Tuning a Helical Minibinder Against a Transcriptional Repressor

The target is a transcriptional repressor from Anaerolineaceae, or possibly one domain of it.

Target sequence: MRTSSISNAILKVLESQDDHLTAKEIYEIMKKTFTAVDTSTIYRALERLVHVGKVSVSDMGGTAVVYELVSKNPHHHLVCEKCHKQITFRNEKVSDFLDSIEKESGFQITTNHLVLFGICPECQKKK

The binder is a minibinder of 89 residues.

Starting sequence: SNEERVQRLIERLLREFRRVLHRGGSTPEGRRRLRRLLRRIVRELRRAGASREDRHFAAMDLRVMVRLFKRRHGGISPREFEDLFRRIE

Predicted starting complex, target first:
């Protein structure tokens, strides 16, 4: 099985889910199609996709790291530090702000989504 | 089920590793604490009967966590813990 075939399959899985996934979740979906895929193959392909800027990897403060497609208007995440509840949203103003930083600096920003940690309303009530 | 129990255990261990990493991954003492925690992870996953597949995912996710921390803060490397990551697997 060719490496490019695995990378394309990972991209298709991430597209179809329209959210972030762990490497294990990607593996479980891919096993339905590719009986010979193993854990190391998944991580090598993810590493390459992150390196070339097609996939983003994030530590969401909870359990495993998560992967998602890089896009010009990405999902942003709020994560509760106490209960790990997550809120996902899109906001064009964030994209505009990052675009302005690219223009001023000349950098190509490769981590173009926010992962913000805080305390959710339920946990703010503290009990 | 046993699989659910093992998954909850893995989740707790990875959260604790992440917590220690972000509090002290930039210091020699913090890195010593991470080594102790990895040794505990080896023992706990073996005692719980975690499958080889689950252990491999856990070890790889821990490597990625350290790599992400290194990219932001420098100093630490997954290579420092490779002996322990392999023991988890």
């Amino acid at each position: 099985m060719r490496t490019s075939s695995i990378s394309n399959a990972i991209l298709k899985v991430l597209e179809s889910q329209d959210d972030h996934l762990t490497a294990k979740e990607i593996y479980e979906i891919m096993k339905k199609t590719f009986t010979a895929v193993d854990t190391s193959t998944i991580y090598r392909a993810l590493e390459r996709l992150v390196h070339v800027g097609k996939v983003s990897v994030s530590d969401m403060g909870g359990t495993a790291v998560v992967y998602e497609l890089v896009s010009k208007n990405p999902h942003h995440h709020l994560v509760c530090e106490k209960c790990h509840k997550q809120i996902t949203f899109r906001n064009e103003k964030v994209s505009d702000f990052l675009d302005s930083i690219e223009k001023e600096s000349g950098f190509q920003i490769t981590t173009n989504h926010l992962v913000l940690f805080g305390i959710c309303p339920e946990c703010q009530k503290k009990k | 089920s046993n699989e659910e129990r093992v998954q909850r255990l893995i989740e707790r261990l990875l959260r604790e590793f992440r917590r220690v990493l972000h509090r002290g991954g930039s210091t020699p003492e913090g890195r010593r604490r991470l080594r102790r925690l990895l040794r505990r992870i080896v023992r706990e996953l073996r005692r719980a009967g975690a499958s080889r597949e689950d252990r491999h995912f856990a070890a790889m996710d821990l490597r990625v966590m350290v790599r992400l921390f290194k990219r932001r803060h420098g100093g630490i490397s997954p290579r420092e813990f490779e002996d322990l990551f392999r023991r988890i697997e």

The site on the target has a helical part, which includes A23, K24, Y27, T39, S40, Y43 and E47. Beside it lie strand residues such as V57 and Y67, and a loop carrying D59 and G61 through V65. The binder's first helix faces the loop, while its third helix reaches across both parts of the site. Nothing here is measured: all structures and effects on binding are computed predictions.

Each step makes an edit to the parent sequence, meaning the best design so far, and compares the variant with it.

The first step is M60F, in the binder's third helix. Modeling suggests that the binder gains affinity for the target. Methionine touches only the target's Y43, whereas phenylalanine also reaches A23, E47 and Y67. The broad, rigid ring probably fills this space better than a slender chain, enough to offset the loss of a hydrogen bond between binder D61 and target Y43. M60F joins the parent sequence.

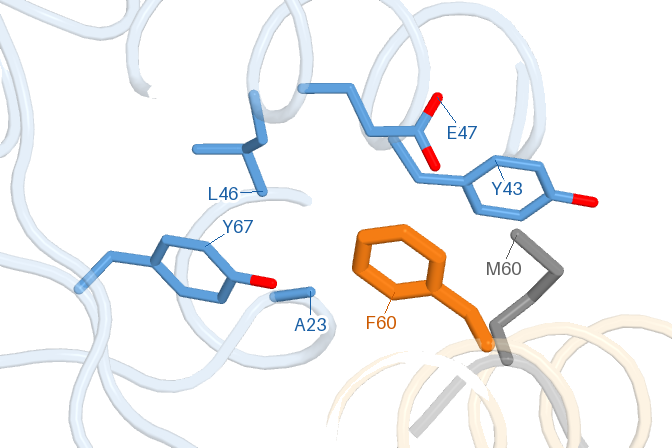
M60F near target A23, Y43, E47 and Y67, with the old side chain gray, the new one orange and target residues blue. These views use one predicted model apiece and draw its polar contacts as dashes; the text counts only contacts that most of the models share.

Next, the R18E variant is set against the parent sequence, and its predicted binding is far inferior. In the first helix, arginine lies against the target's D59 and G61 and forms a salt bridge with D59. With glutamate, no reliable bound arrangement emerges. The likely cause is that one negative charge now faces another, and the edit is dropped.

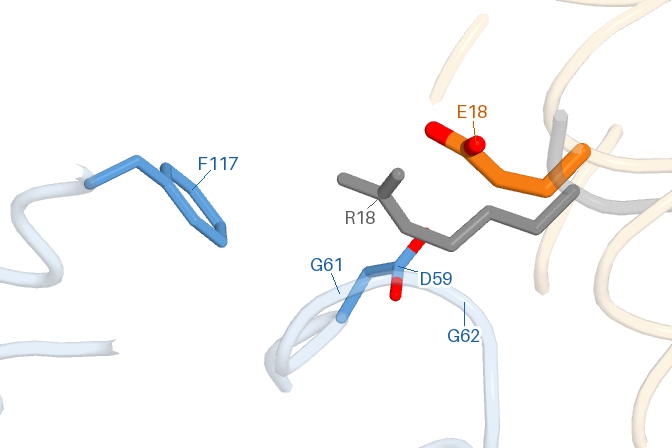
R18E beside target D59, G61 and G62.

Once D54Y is introduced into the third helix, the binder is expected to be neither tighter nor weaker. Aspartate forms a salt bridge with the target's K24, while tyrosine rests against that lysine. An aromatic ring can lie along a lysine's hydrocarbon stem, which may compensate for the missing charge pair. The parent sequence keeps D54.

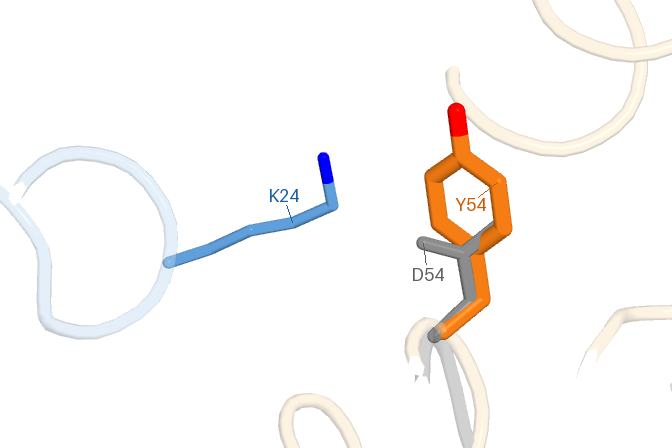
D54Y next to target K24.

The edit L68I, farther along the same helix, lowers predicted affinity. Leucine touches the target's V57 and D59, but isoleucine retains only V57, and binder L14 loses touch with target T63. The two side chains are isomers, so shape is the probable issue: isoleucine branches nearer the backbone and presents less bulk at its tip. L68 stays.

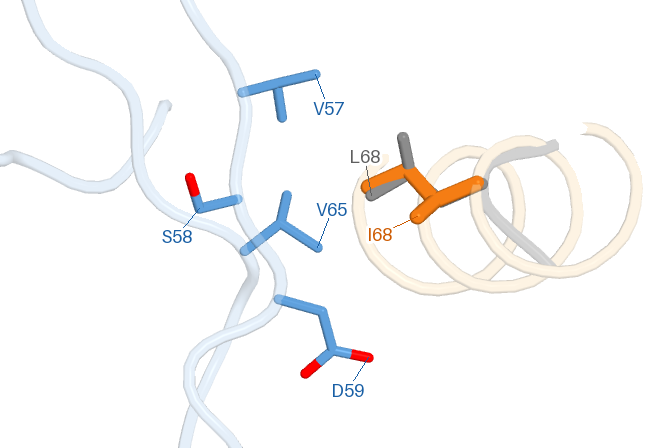
L68I with target V57, S58, D59 and V65.

For V64F, the computed affinity is greatly diminished relative to the parent sequence. The binder's valine, on the third helix, sits against the target's V65, and the phenylalanine variant has no dependable docked structure. No new contacts can be read, but a reasonable inference is that the ring is too large for a snug position. The edit is set aside.

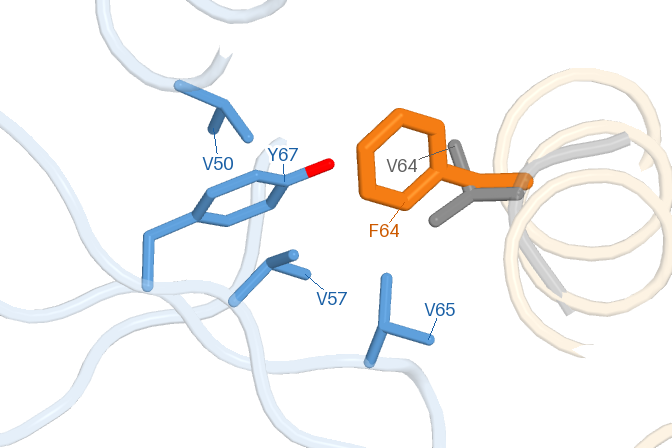
V64F among target V50, V57, V65 and Y67.

In the modeled complex, the F60V variant binds much less favorably than the parent sequence. Valine keeps the contact with target Y43 but gives up A23, E47 and Y67. A new hydrogen bond from binder R67 to Y43 does not rescue it. A hydrophobic side chain apparently needs reach as well to serve here, so F60 remains.

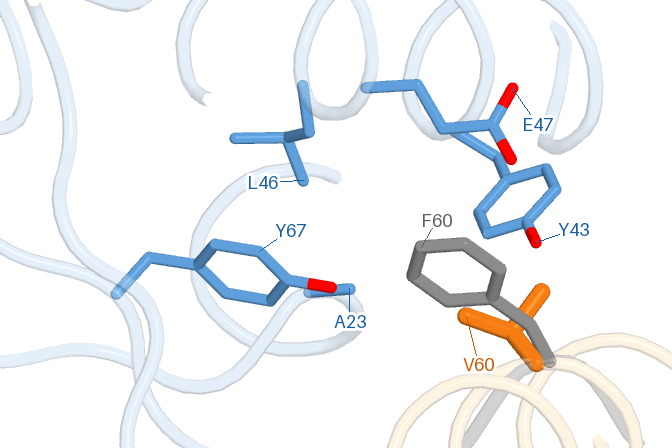
F60V facing target A23, Y43, E47 and Y67.

Upon D61N, in the third helix, modeling indicates a gain in affinity. Both side chains touch the target's A64, but asparagine adds a hydrogen bond to the backbone of target V65. Its amide can donate a hydrogen bond, which a charged aspartate cannot, and it probably costs less to shield from water.

The neighbors shift too. Binder H56 picks up target S40 and Y43, binder F57 trades target Y27 and T39 for A64, and binder F60 loses target Y67. The parent sequence now carries M60F+D61N.

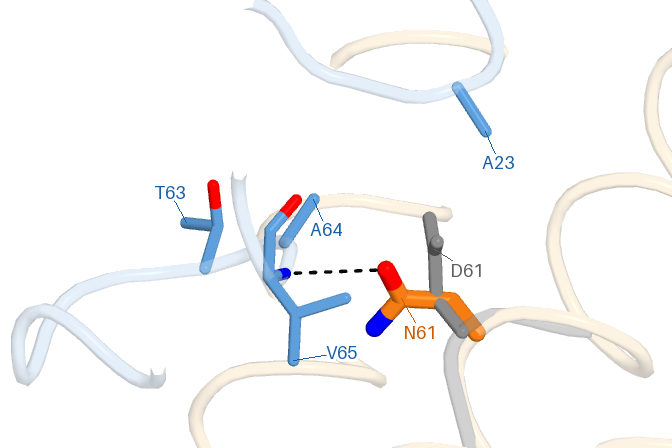
D61N alongside target A23, T63, A64 and V65.

When R18S is compared with this new parent sequence, its predicted binding is about the same. Serine only grazes the target's D59, G61 and G62, and the salt bridge is gone. The bridge therefore seems to contribute little on balance, and the trouble with glutamate looks more like added repulsion than lost attraction. R18 is kept.

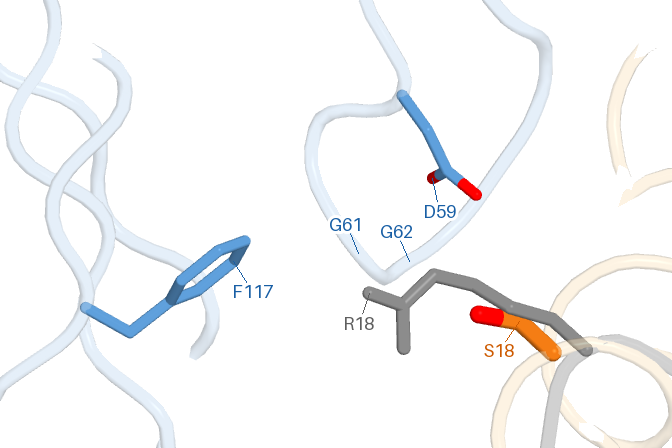
R18S near target D59, G61 and G62.

With D54K in place, the binder is predicted to become much weaker. The salt bridge to target K24 cannot form, and the model finds no convincing way to seat the binder. Since tyrosine gives up the same bridge harmlessly, the probable fault lies in pointing one lysine at another. The edit is discarded.

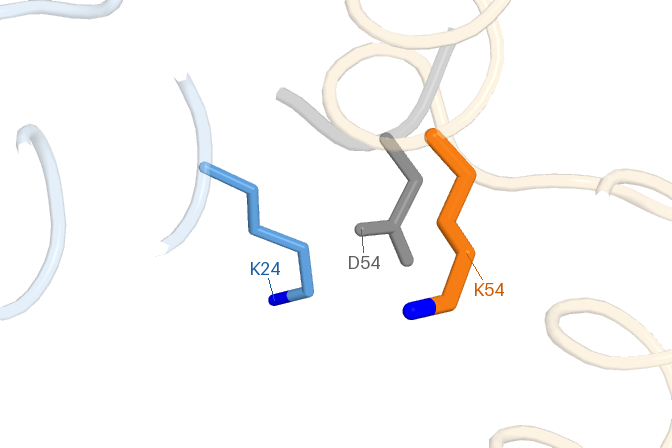
D54K opposite target K24.

The edit Q7E, in the first helix, has little consequence for predicted complex formation. Glutamine leans on the target's K24, and glutamate turns that contact into a salt bridge. The lysine already pairs with binder D54, and charge pairs open to water often repay little more than the cost of displacing it, which may explain the result. Q7 stays.

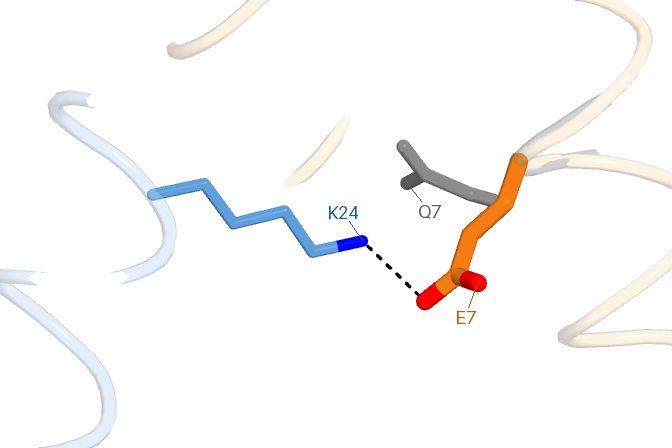
Q7E beside target K24.

For F57L, in the third helix, modeled affinity falls steeply. Phenylalanine lies against the target's A23, K24 and A64, linking the helical part of the site to the loop. Leucine holds A23 and K24 but exchanges A64 for Y43. Binder Q7 and D54 also lose target K24, and binder L14 loses target A64, although binder F60 regains target Y67. The large, flat ring seems to set the position of the surrounding contacts, and it is retained.

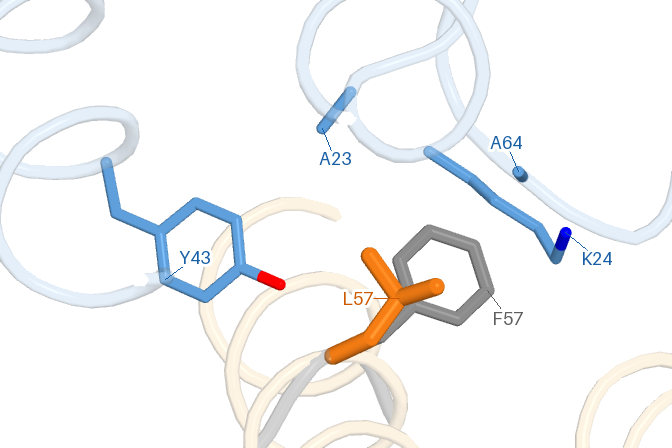
F57L with target A23, K24, Y43 and A64.

The next step returns to R18E, now on the M60F+D61N background. In the computed comparison it again binds far less favorably. The arginine's contacts with target D59 and G61 give way to no trustworthy complex at all. Asparagine at binder position 61 evidently does not offset the presumed repulsion, and the parent sequence is unchanged.

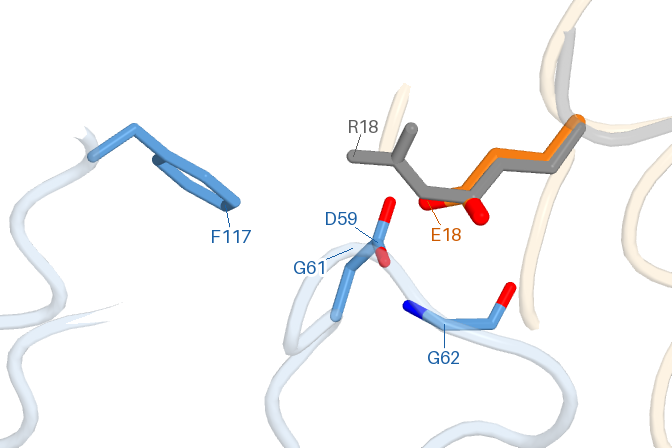
R18E laid onto the earlier design's pose, near target D59, G61 and G62.

Modeling suggests that F57H costs the binder affinity. Histidine keeps the target's K24, touches Y27 and Y43, and hydrogen-bonds to Y43, but it abandons A23 and A64. The contacts of binder Q7 with target K24, L14 with target A64 and E53 with target T39 also vanish. The penalty is milder than for leucine, perhaps because histidine is flat and gains polar contacts, yet F57 remains the choice.

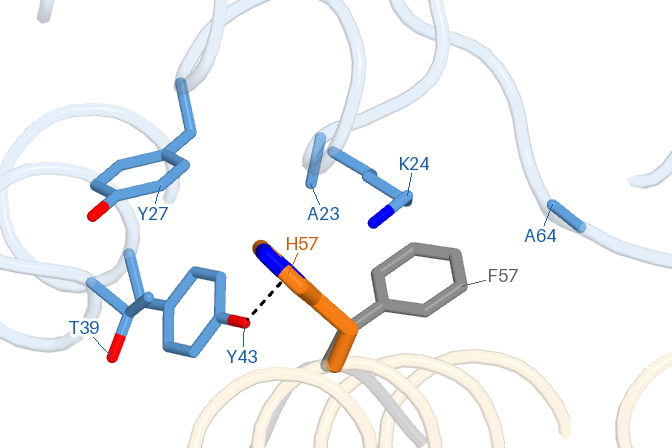
F57H among target A23, K24, Y27, Y43 and A64.

The E11R variant, altered in the first helix, is essentially indistinguishable from the parent sequence in predicted binding. Glutamate and arginine both rest against the target's T63. This charge reversal faces a neutral residue, which probably explains why it is tolerated when those at binder positions 18 and 54 are not. It is not carried forward.

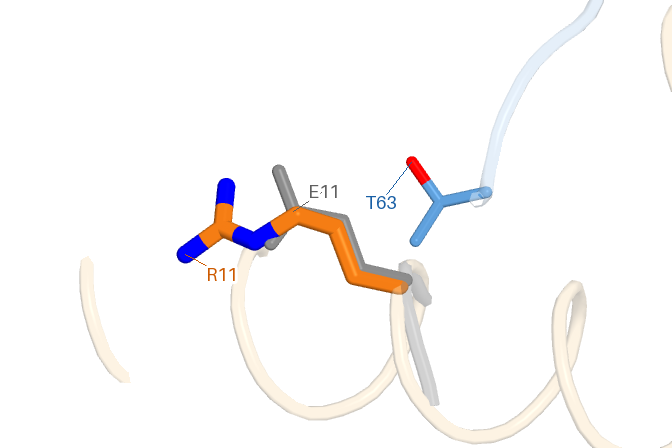
E11R next to target T63.

Once F60I is introduced, the model predicts a weaker binder. Isoleucine touches the target's Y43 but misses A23 and E47. Elsewhere, binder F57 regains target Y27 and T39, and binder R18 hydrogen-bonds to the backbone of target G62, while binder Q7, L14 and H22 each lose a partner. As with valine, a branched chain appears unable to cover the area that the ring does. F60 stays.

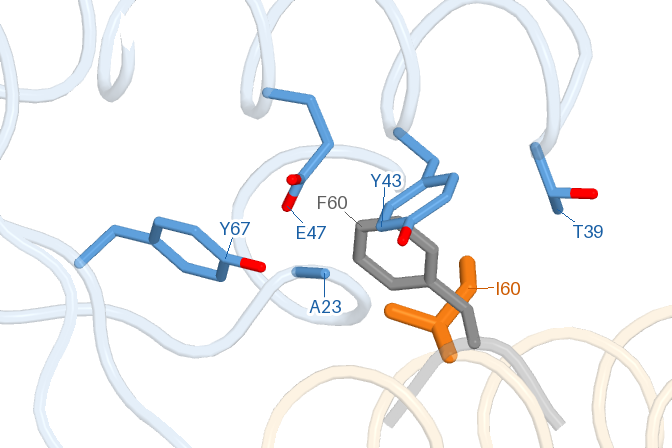
F60I facing target A23, T39, Y43 and E47.

The edit F60M restores the starting residue, and its predicted consequence is a loss of affinity. Methionine again reaches only Y43 on the target, giving up A23 and E47, and the neighboring contacts rearrange. Because this variant differs from the start by D61N alone, it shows that phenylalanine still earns its place when the asparagine is present. The reversion is rejected.

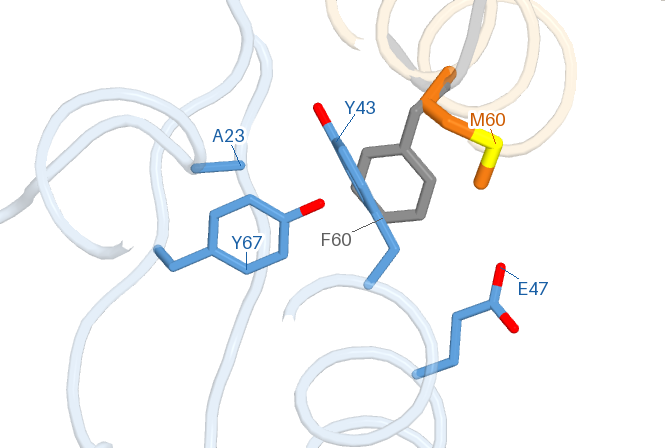
F60M with target A23, Y43, E47 and Y67.

With R18T, computed affinity is retained at about the level of the parent sequence. Threonine loses the salt bridge to target D59, keeps contact with G61 and hydrogen-bonds to the backbone of G62. Like serine, it suggests that a small, neutral, polar residue is sufficient beside this loop. With no clear gain, R18 remains.

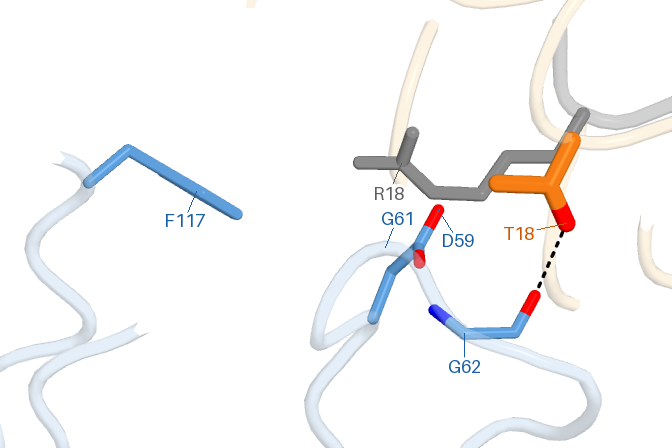
R18T beside target D59, G61 and G62.

In the modeled complex, the R71N variant binds about as favorably as the parent sequence. This third-helix arginine only brushes the target's V57, and the shorter asparagine makes no lasting contact. There is probably little to lose at the rim of the interface, and the edit is not adopted.

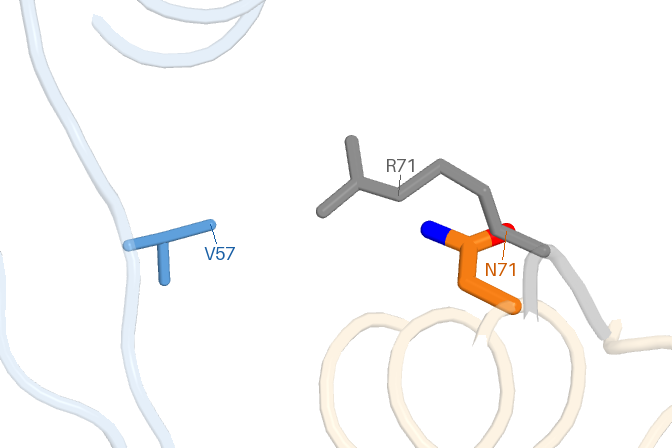
R71N near target V57.

Upon E3D, near the start of the first helix, modeling suggests that the binder keeps its affinity. Glutamate makes only glancing contact with the target's K24, and the shorter aspartate has no consistent partner. Binder F57 also loses target A64 without evident penalty, so that contact alone is unlikely to explain the value of its ring. E3 is kept.

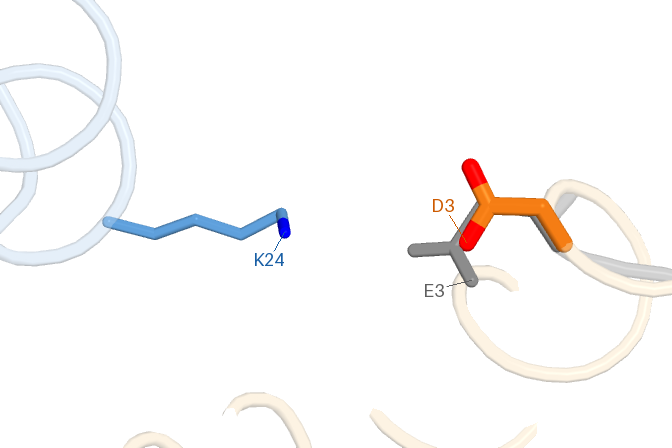
E3D near target K24.

The best design overall is M60F+D61N. It is predicted to bind far better than the starting design, and its interface is modeled with confidence.

Final sequence: SNEERVQRLIERLLREFRRVLHRGGSTPEGRRRLRRLLRRIVRELRRAGASREDRHFAAFNLRVMVRLFKRRHGGISPREFEDLFRRIE

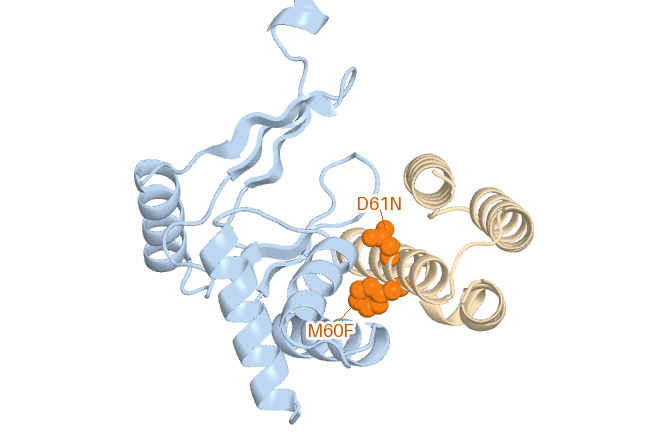
The whole final complex, with the target pale blue, the binder pale orange and the side chains that differ from the start shown as orange spheres.

Against this target, the predictions favor an interface carried by the binder's third helix. Phenylalanine is preferred at position 57, against target A23 and K24, and at position 60, against target A23, Y43 and E47. Position 61 favors a neutral amide that can hydrogen-bond to the backbone of target V65. Position 64 suits the compact valine, and position 68 prefers leucine to isoleucine beside target V57.

The polar positions around this core are more forgiving in the models. Binder position 18 accepts arginine, serine or threonine, position 54 accepts aspartate or tyrosine, and the edits at 3, 7, 11 and 71 make little difference. What the predictions disfavor is a smaller side chain at binder position 57 or 60, a bulky ring at 64, a negative charge at 18 facing target D59, and a positive charge at 54 facing target K24.